Mutations in a nanobody against the heme-degrading monooxygenase HmoA

The starting design is a nanobody that sits against helices and strands of HmoA from Thermosporothrix, holding on mainly through its long CDR3 loop. Binding effects and structures throughout this account come from prediction rather than measurement. Numbering runs sequentially along each chain, not by an antibody scheme.

Target sequence: MFIMQASFEVARQFEDRMQAKYRKDREAIKEAEGNIAYECWRREHDTTVEYVFVSKWEQEADFKKWISRDAHKQEHREQIQRRRAGEDDGFSVKKVLHSFELFV

Starting nanobody: QVQLVESGGGLVQAGGSLRLSCAASGNSFLVYIMGWYRQTPGSQRELVATILLFRGGSAGNTNYVDSVKGRFTISGDNAKNTVYLQMSSLKPEDTAVYYCNLDDYYGGDFNPEDYWGQGTQVTVSS

Here is the predicted structure of the unmutated complex.
Amino acid sequence: MFIMQASFEVARQFEDRMQAKYRKDREAIKEAEGNIAYECWRREHDTTVEYVFVSKWEQEADFKKWISRDAHKQEHREQIQRRRAGEDDGFSVKKVLHSFELFV
Amino acid sequence: QVQLVESGGGLVQAGGSLRLSCAASGNSFLVYIMGWYRQTPGSQRELVATILLFRGGSAGNTNYVDSVKGRFTISGDNAKNTVYLQMSSLKPEDTAVYYCNLDDYYGGDFNPEDYWGQGTQVTVSS
């Protein structure tokens, strides 16, 4: 079992972006081969909110297929192009990713 | 902190070959894209080729700009944290400064971080 934990910490005024990502990915992941579970954890900090997206997979290869999907690659291309063009609307995110194996 | 070091540029005659290398250090991203861009004076940097990489795993998908398909090949060596661009059948139009790029892929859903090398000159003489 492969587990991905993806943490995104944002200012409170940008919280809706995290919630929109969750709603979209929750529906898309229902069709992902090898997905065992998908959940989103939320906690508040002093001035920020943290969203942790946790996905569990039968194999690491199933996760790799999931993140390599065309829709995700297109979203990434759009975001990197905006960053390179200097299109900053004040949105900033602290990102931490960890992967795990189930210990049995 | 990510640092990228390019090497392998130089002067070559049309029809010749070169192999560019980009060594990455300080990369802690689990999933990332490395690639090559090129730039001529007075123009913006343009994509040449990219490769999707997983830390500790095999290389993933590659992409190429149409003008280099069939002539250039991007590959990765995870053991050396290095990406290569094999350039064959070089044309004078391929003359440019070639830049290595690395960006965080999975963690960059909203605000990807990217890093650039200093560039290596490729000059193709007719």

In CDR3, the binder's Tyr106 lies among the target's Met4, Ala6, Phe63, Ile67 and Leu97, while its Phe110 meets Phe8, Met18 and Phe91. The binder's Asp104, Asp109 and Asp114 pair with lysines and arginines on the target. CDR1 and CDR2 add hydrophobic contacts, and the framework reaches the target's Arg84. Every mutation below is in the binder and is made on the current lead, the best design up to that point.

1. Ile33 to Thr changes a CDR1 residue that only grazes the target's His76. With this mutation, the binder is predicted to grip the target better, and it becomes the current lead. Thr33 makes no lasting contact, though the binder's Asp109 now rests against the target's Lys21. A smaller, more polar residue may suit this edge, but the contacts offer no clear explanation.

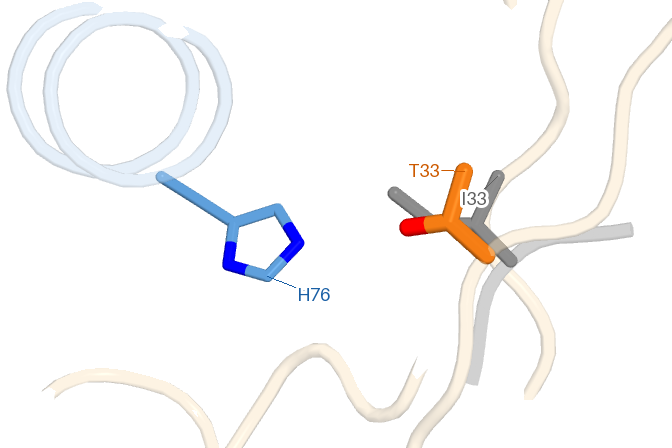
Ile33 to Thr near His76, with the old side chain gray, the new one orange and target residues blue. These views use one predicted model apiece and draw its polar contacts as dashes; the text counts only contacts that most of the models share.

2. Phe54 to Leu in CDR2 comes with Asp103 to Glu and Tyr105 to Leu in CDR3. On the target, Phe54 touches Lys64 and Ile67, Asp103 touches Ile80 and hydrogen-bonds to His76, and Tyr105 lies along Ile67, His72, Lys73 and His76. According to the prediction, this variant binds better than the current lead, so all three carry forward. Leu54 now meets the target's Phe2 and Glu60, Glu103 keeps the His76 bond, and Leu105 retains Ile67 and His72. The binder's Val31 and Leu52 gain contacts, while framework hydrogen bonds to Arg84 disappear. Shedding bulky rings may let the loops settle differently, though no single mutation can take the credit.

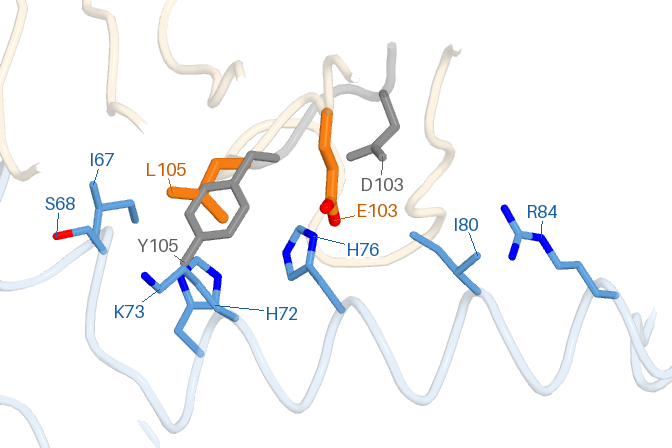
Tyr105 to Leu and Asp103 to Glu, with the target's Ile67, His72, His76 and Ile80.

3. This design combines Val31 to Asn, Asp104 to Trp and Leu105 to Val. Val31 touches the target's Phe63 and Ile67, Asp104 forms a salt bridge with Lys95, and Leu105 meets Ile67 and His72. Were the binder to take these on, the expected result would be a large loss of binding. No reliable complex emerges. Removing a charge pair while disturbing hydrophobic contacts is a plausible cause.

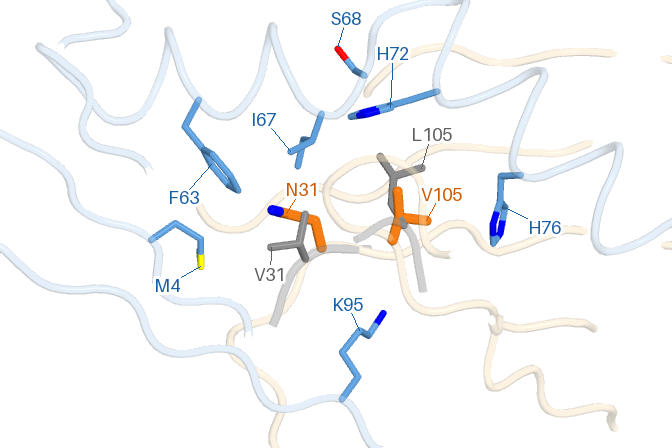
Leu105 to Val and Val31 to Asn, near the target's Phe63, Ile67 and His72.

4. Asp104 to Gly, on its own, removes the CDR3 side chain that pairs with the target's Lys95. The variant probably binds much worse, going by the prediction, which cannot place it with confidence. The salt bridge likely anchors the loop to this strand, although glycine's flexibility could also contribute.

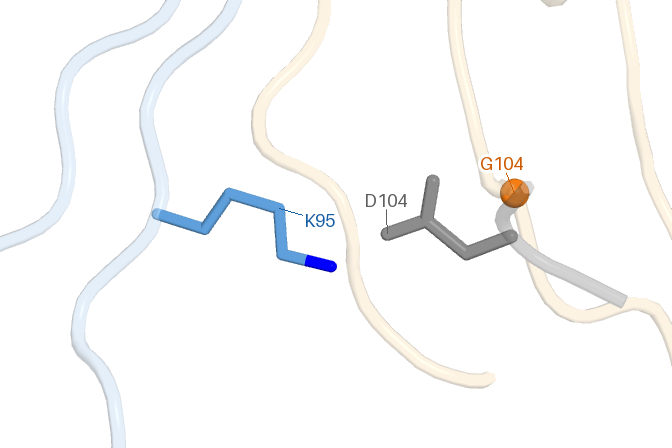
Asp104 to Gly, beside the target's Lys95.

5. Tyr106 to Phe is paired with Glu113 to Pro, both in CDR3. Tyr106 occupies the hydrophobic patch around the target's Met4, Phe63 and Leu97, and Glu113 bridges to Arg83. Here the computed takeaway is that binding deteriorates sharply. The binding mode is unresolved. Proline gives up a charge pair and constrains the backbone, but its effect cannot be separated from losing the tyrosine hydroxyl.

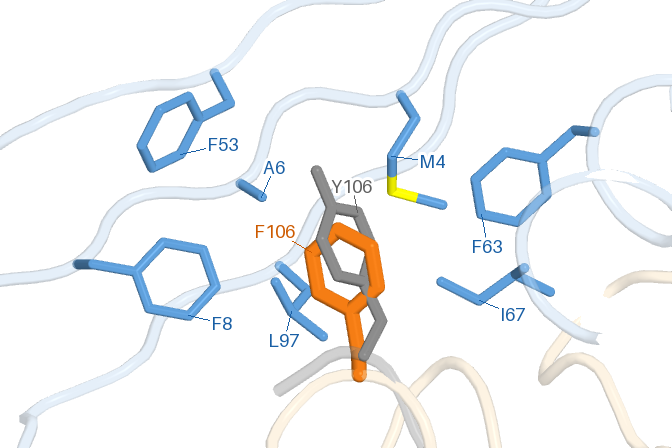
Tyr106 to Phe, among the target's Met4, Ala6, Phe63, Ile67 and Leu97.

6. Leu105 to Tyr, Gly107 to Asp and Phe110 to Ile all alter CDR3. Leu105 meets the target's Ile67 and His72, Gly107's backbone bonds to Lys95, and Phe110 contacts Phe8, Met18, Lys21, Phe53 and Phe91. If these go ahead, the current lead is expected to remain by far the better binder. Tyr105 touches His72 and His76 but not Ile67, Asp107 loses the Lys95 bond, and Ile110 keeps only Met18 and Phe91. An underfilled aromatic pocket and the lost backbone bond may both matter.

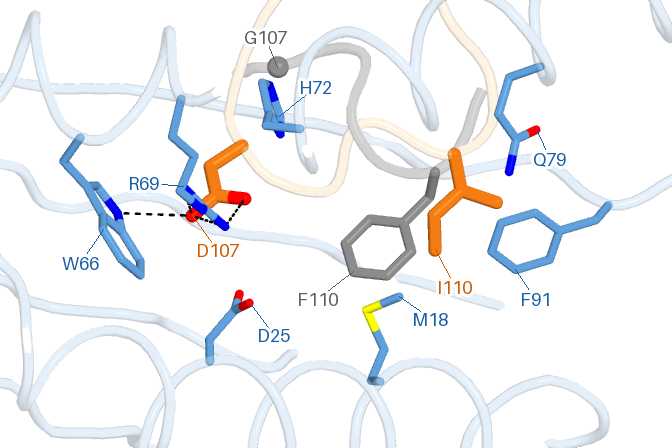
Phe110 to Ile and Gly107 to Asp, with the target's Met18, His72 and Phe91.

7. Thr50 to Phe in CDR2 joins Asp104 to Lys and Pro112 to Phe in CDR3. Thr50 just brushes the target's Lys73, Asp104 pairs with Lys95, and Pro112 rests on His76, Gln79 and Ile80. With these mutations, the modelled binder grips the target far worse, and its position is uncertain. Lys104 would face a like charge at Lys95, a likely liability whatever the phenylalanines do.

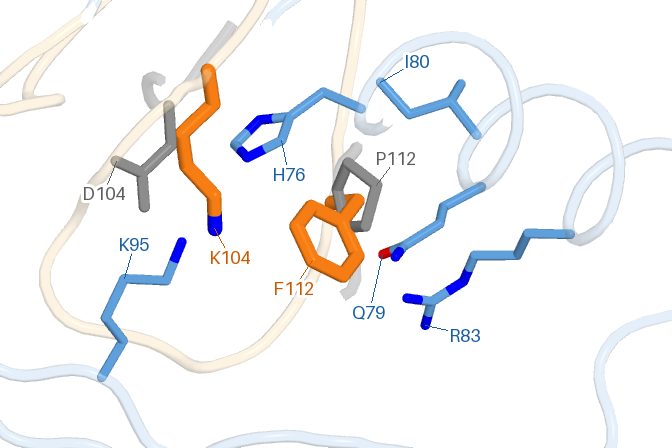
Pro112 to Phe and Asp104 to Lys, with the target's His76, Gln79, Ile80 and Lys95.

8. Leu54 to Phe comes with Gly107 to Thr. Leu54 touches the target's Phe2 and Glu60, and Gly107 hydrogen-bonds through its backbone to Lys95. The prediction has this variant binding much worse than the current lead, with no dependable docking. Since the starting design accommodates Phe54, suspicion falls more on Thr107, whose branched side chain may not fit where glycine approaches the strand.

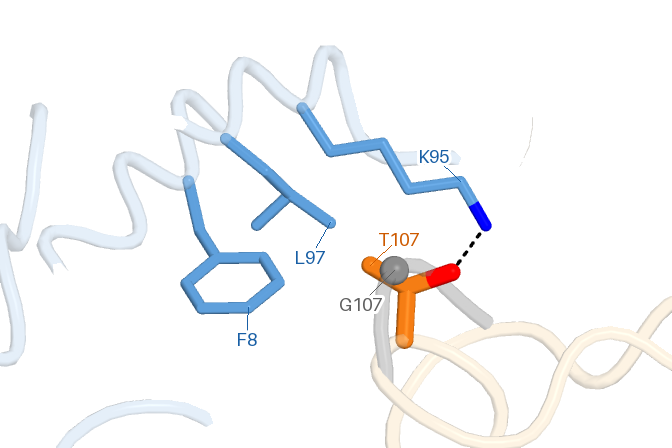
Gly107 to Thr, near the target's Phe8, Lys95 and Leu97.

9. Val31 to Pro, Leu105 to Tyr and Pro112 to Gly are made together. Val31 and Leu105 both contact the target's Ile67, while Pro112 lies against His76, Gln79 and Ile80 and bonds through its backbone to Arg83. Adopting them would bring a steep predicted loss of binding. The complex is too uncertain to read contacts from. Stiffening CDR1 while loosening CDR3 could misshape either loop.

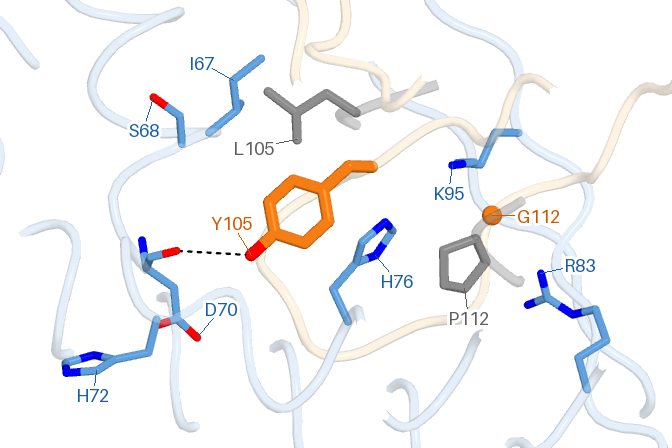
Leu105 to Tyr and Pro112 to Gly, with the target's Ile67, His72, His76 and Arg83.

10. Ser58 to Gly changes a CDR2 residue whose side chain and backbone hydrogen-bond to the target's Glu60 and Lys64. This variant probably binds far worse, as modelled. Gly58 keeps only a backbone bond to Lys64, and the binder's Asn61 loses its contact with that lysine. Despite new contacts elsewhere, the hydroxyl seems to be what fastens CDR2 to this helix.

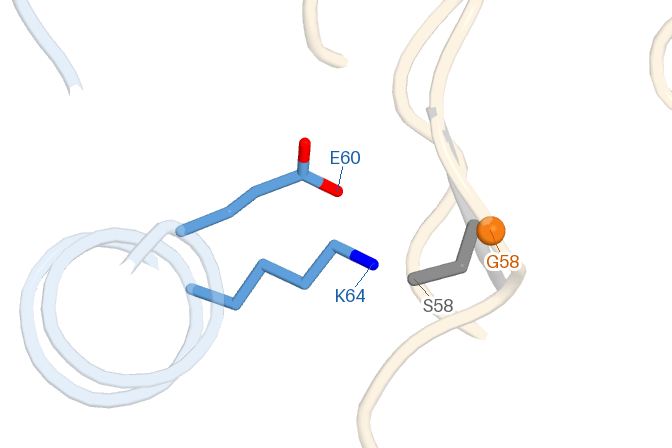
Ser58 to Gly, beside the target's Glu60 and Lys64.

11. Leu30 to Asn in CDR1 accompanies Thr50 to Ser and Tyr106 to Phe. Leu30 touches the target's Met4, Leu97 and His98, Thr50 skims Lys73, and Tyr106 spans Met4, Ala6, Phe63, Ile67 and Leu97. The upshot in the model is that binding falls off badly. Asn30 bonds to the Leu97 backbone but leaves Met4 and His98, and Ser50 has no stable partner. Phe106 gains Phe8 but gives up Met4 and Phe63. Uncovering the hydrophobic surface around Met4 may be the shared cost.

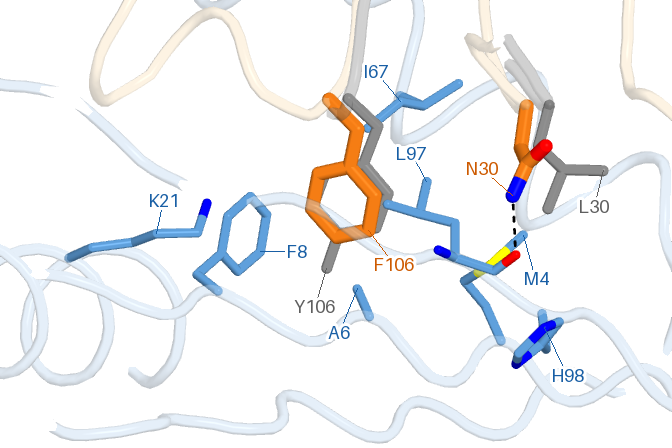
Tyr106 to Phe and Leu30 to Asn, with the target's Met4, Phe8, Leu97 and His98.

12. The same positions now take Leu30 to Ile, Thr50 to Met and Tyr106 to Trp. Leu30 and Tyr106 share the target's Met4 and Leu97, and Thr50 is peripheral, near Lys73. If these are introduced, the current lead is predicted to stay well ahead. No trustworthy arrangement is found. All the replacements are hydrophobic, so shape may be the issue, perhaps with tryptophan too large for the site.

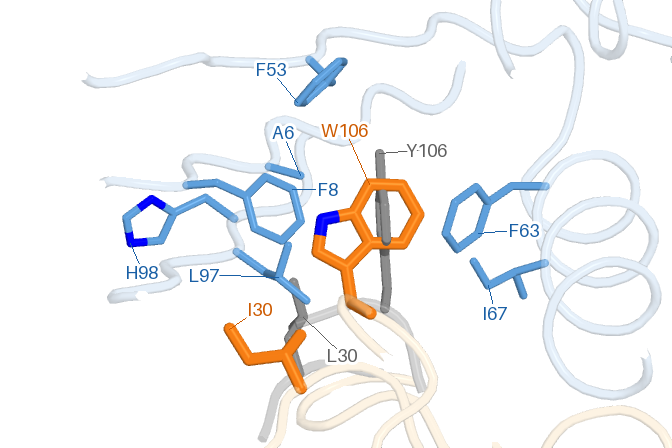
Tyr106 to Trp and Leu30 to Ile, near the target's Ala6, Phe63, Leu97 and His98.

13. Leu30 to Ile is combined with Glu103 to Asp and Leu105 to Tyr. Leu30 covers the target's Met4, Leu97 and His98, Glu103 bonds to His76, and Leu105 touches Ile67 and His72. With this set, the computed grip is much weaker, and the binder has no well-defined placement. Asp103 and Tyr105 both occur in the starting design, so Ile30 may be responsible, or the restored pair may not suit Leu54.

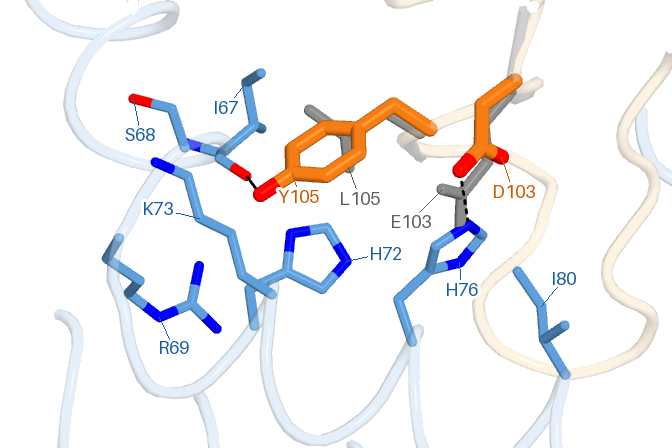
Leu105 to Tyr and Glu103 to Asp, with the target's Ile67, His72, His76 and Ile80.

14. Pro112 to Asp alone replaces the ring that rests on the target's His76, Gln79 and Ile80. According to the prediction, the variant binds far worse than the current lead and cannot be docked convincingly. Proline probably both shapes CDR3 and supplies a compact nonpolar surface, which would also fit the results with phenylalanine and glycine here.

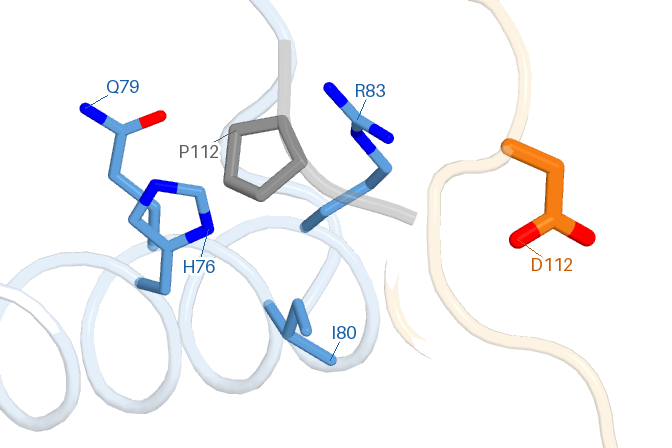
Pro112 to Asp, laid onto the earlier design's pose beside the target's His76, Gln79, Ile80 and Arg83.

15. Leu105 to Arg changes the residue lying against the target's Ile67 and His72. Were the binder to take this on, a large drop in binding would be expected. Arg105 keeps the backbone bond to His76 but abandons Ile67 and His72 for Lys73. This probably trades a good hydrophobic contact for an awkward approach to another positive residue.

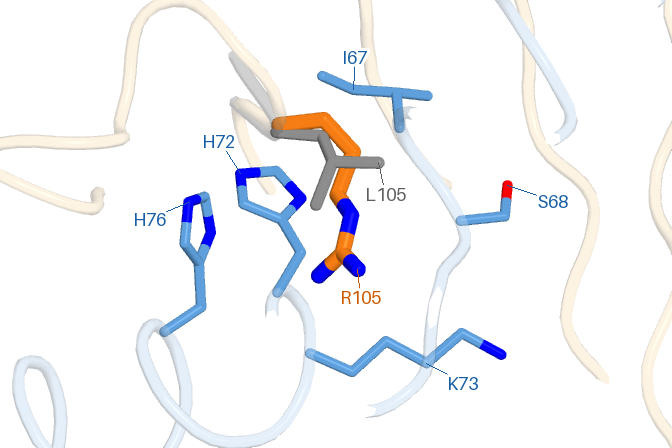
Leu105 to Arg, among the target's Ile67, His72, Lys73 and His76.

16. Leu30 to Tyr puts a ring where leucine meets the target's Met4, Leu97 and His98. The variant probably binds much worse, the modelling says. Tyr30 touches only Leu97. Taken with the asparagine and isoleucine designs, this suggests that leucine's particular shape suits these strands.

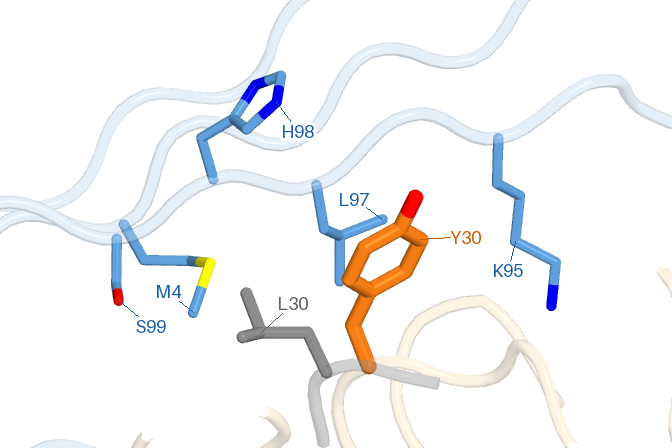
Leu30 to Tyr, with the target's Met4, Leu97 and His98.

17. Thr33 to Glu in CDR1 is paired with Asp114 to Arg in CDR3. Thr33 has no consistent partner, while Asp114 touches the target's Ile80 and bridges to Arg84. The predicted takeaway is that binding improves, making this the current lead. Glu33 forms a salt bridge with the target's Lys73, and the binder's Glu103 gains one with Arg77. Arg114 gives up Arg84 and lies against Ile80 and Arg77, despite the latter's like charge, and Leu105 loses some contact. The new charge pairs may outweigh these costs, but neither mutation is tested alone.

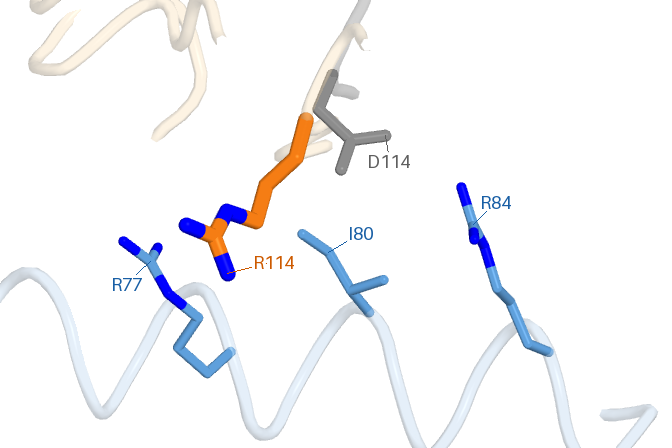
Asp114 to Arg, with the target's Arg77, Ile80 and Arg84.

Design 17 is the best overall, with a confidently modelled interface and much better predicted binding than the start. It carries Glu33, Leu54, Glu103, Leu105 and Arg114.

Final nanobody: QVQLVESGGGLVQAGGSLRLSCAASGNSFLVYEMGWYRQTPGSQRELVATILLLRGGSAGNTNYVDSVKGRFTISGDNAKNTVYLQMSSLKPEDTAVYYCNLEDLYGGDFNPERYWGQGTQVTVSS

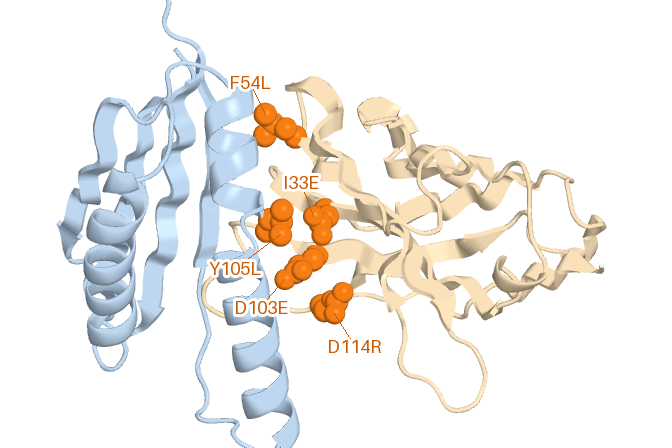
The whole final complex, with the target pale blue, the binder pale orange and side chains that differ from the start as orange spheres.

Against HmoA, the predictions favor a closely fitted hydrophobic core edged with acidic residues. The binder's Leu30 and Tyr106 cover the target's Met4 and Leu97, Val31 and Leu105 cover Ile67, and Phe110 fills the site by Phe8, Met18 and Phe91. Acidic side chains at binder positions 33, 103, 104, 109 and 113 meet the target's Lys73, Arg77, Lys95, Lys21 and Arg83, respectively. Ser58 offers a hydroxyl to the target's Glu60 and Lys64, while Gly107 and Pro112 appear to preserve the fit of CDR3.

The clearest things to avoid, from single mutations, are glycine at 58 or 104, tyrosine at 30, arginine at 105 and aspartate at 112. The case for keeping Tyr106, Gly107 and Phe110 rests on combined changes and is less certain. The predictions leave most room for change at the margins, at binder positions 33 and 114.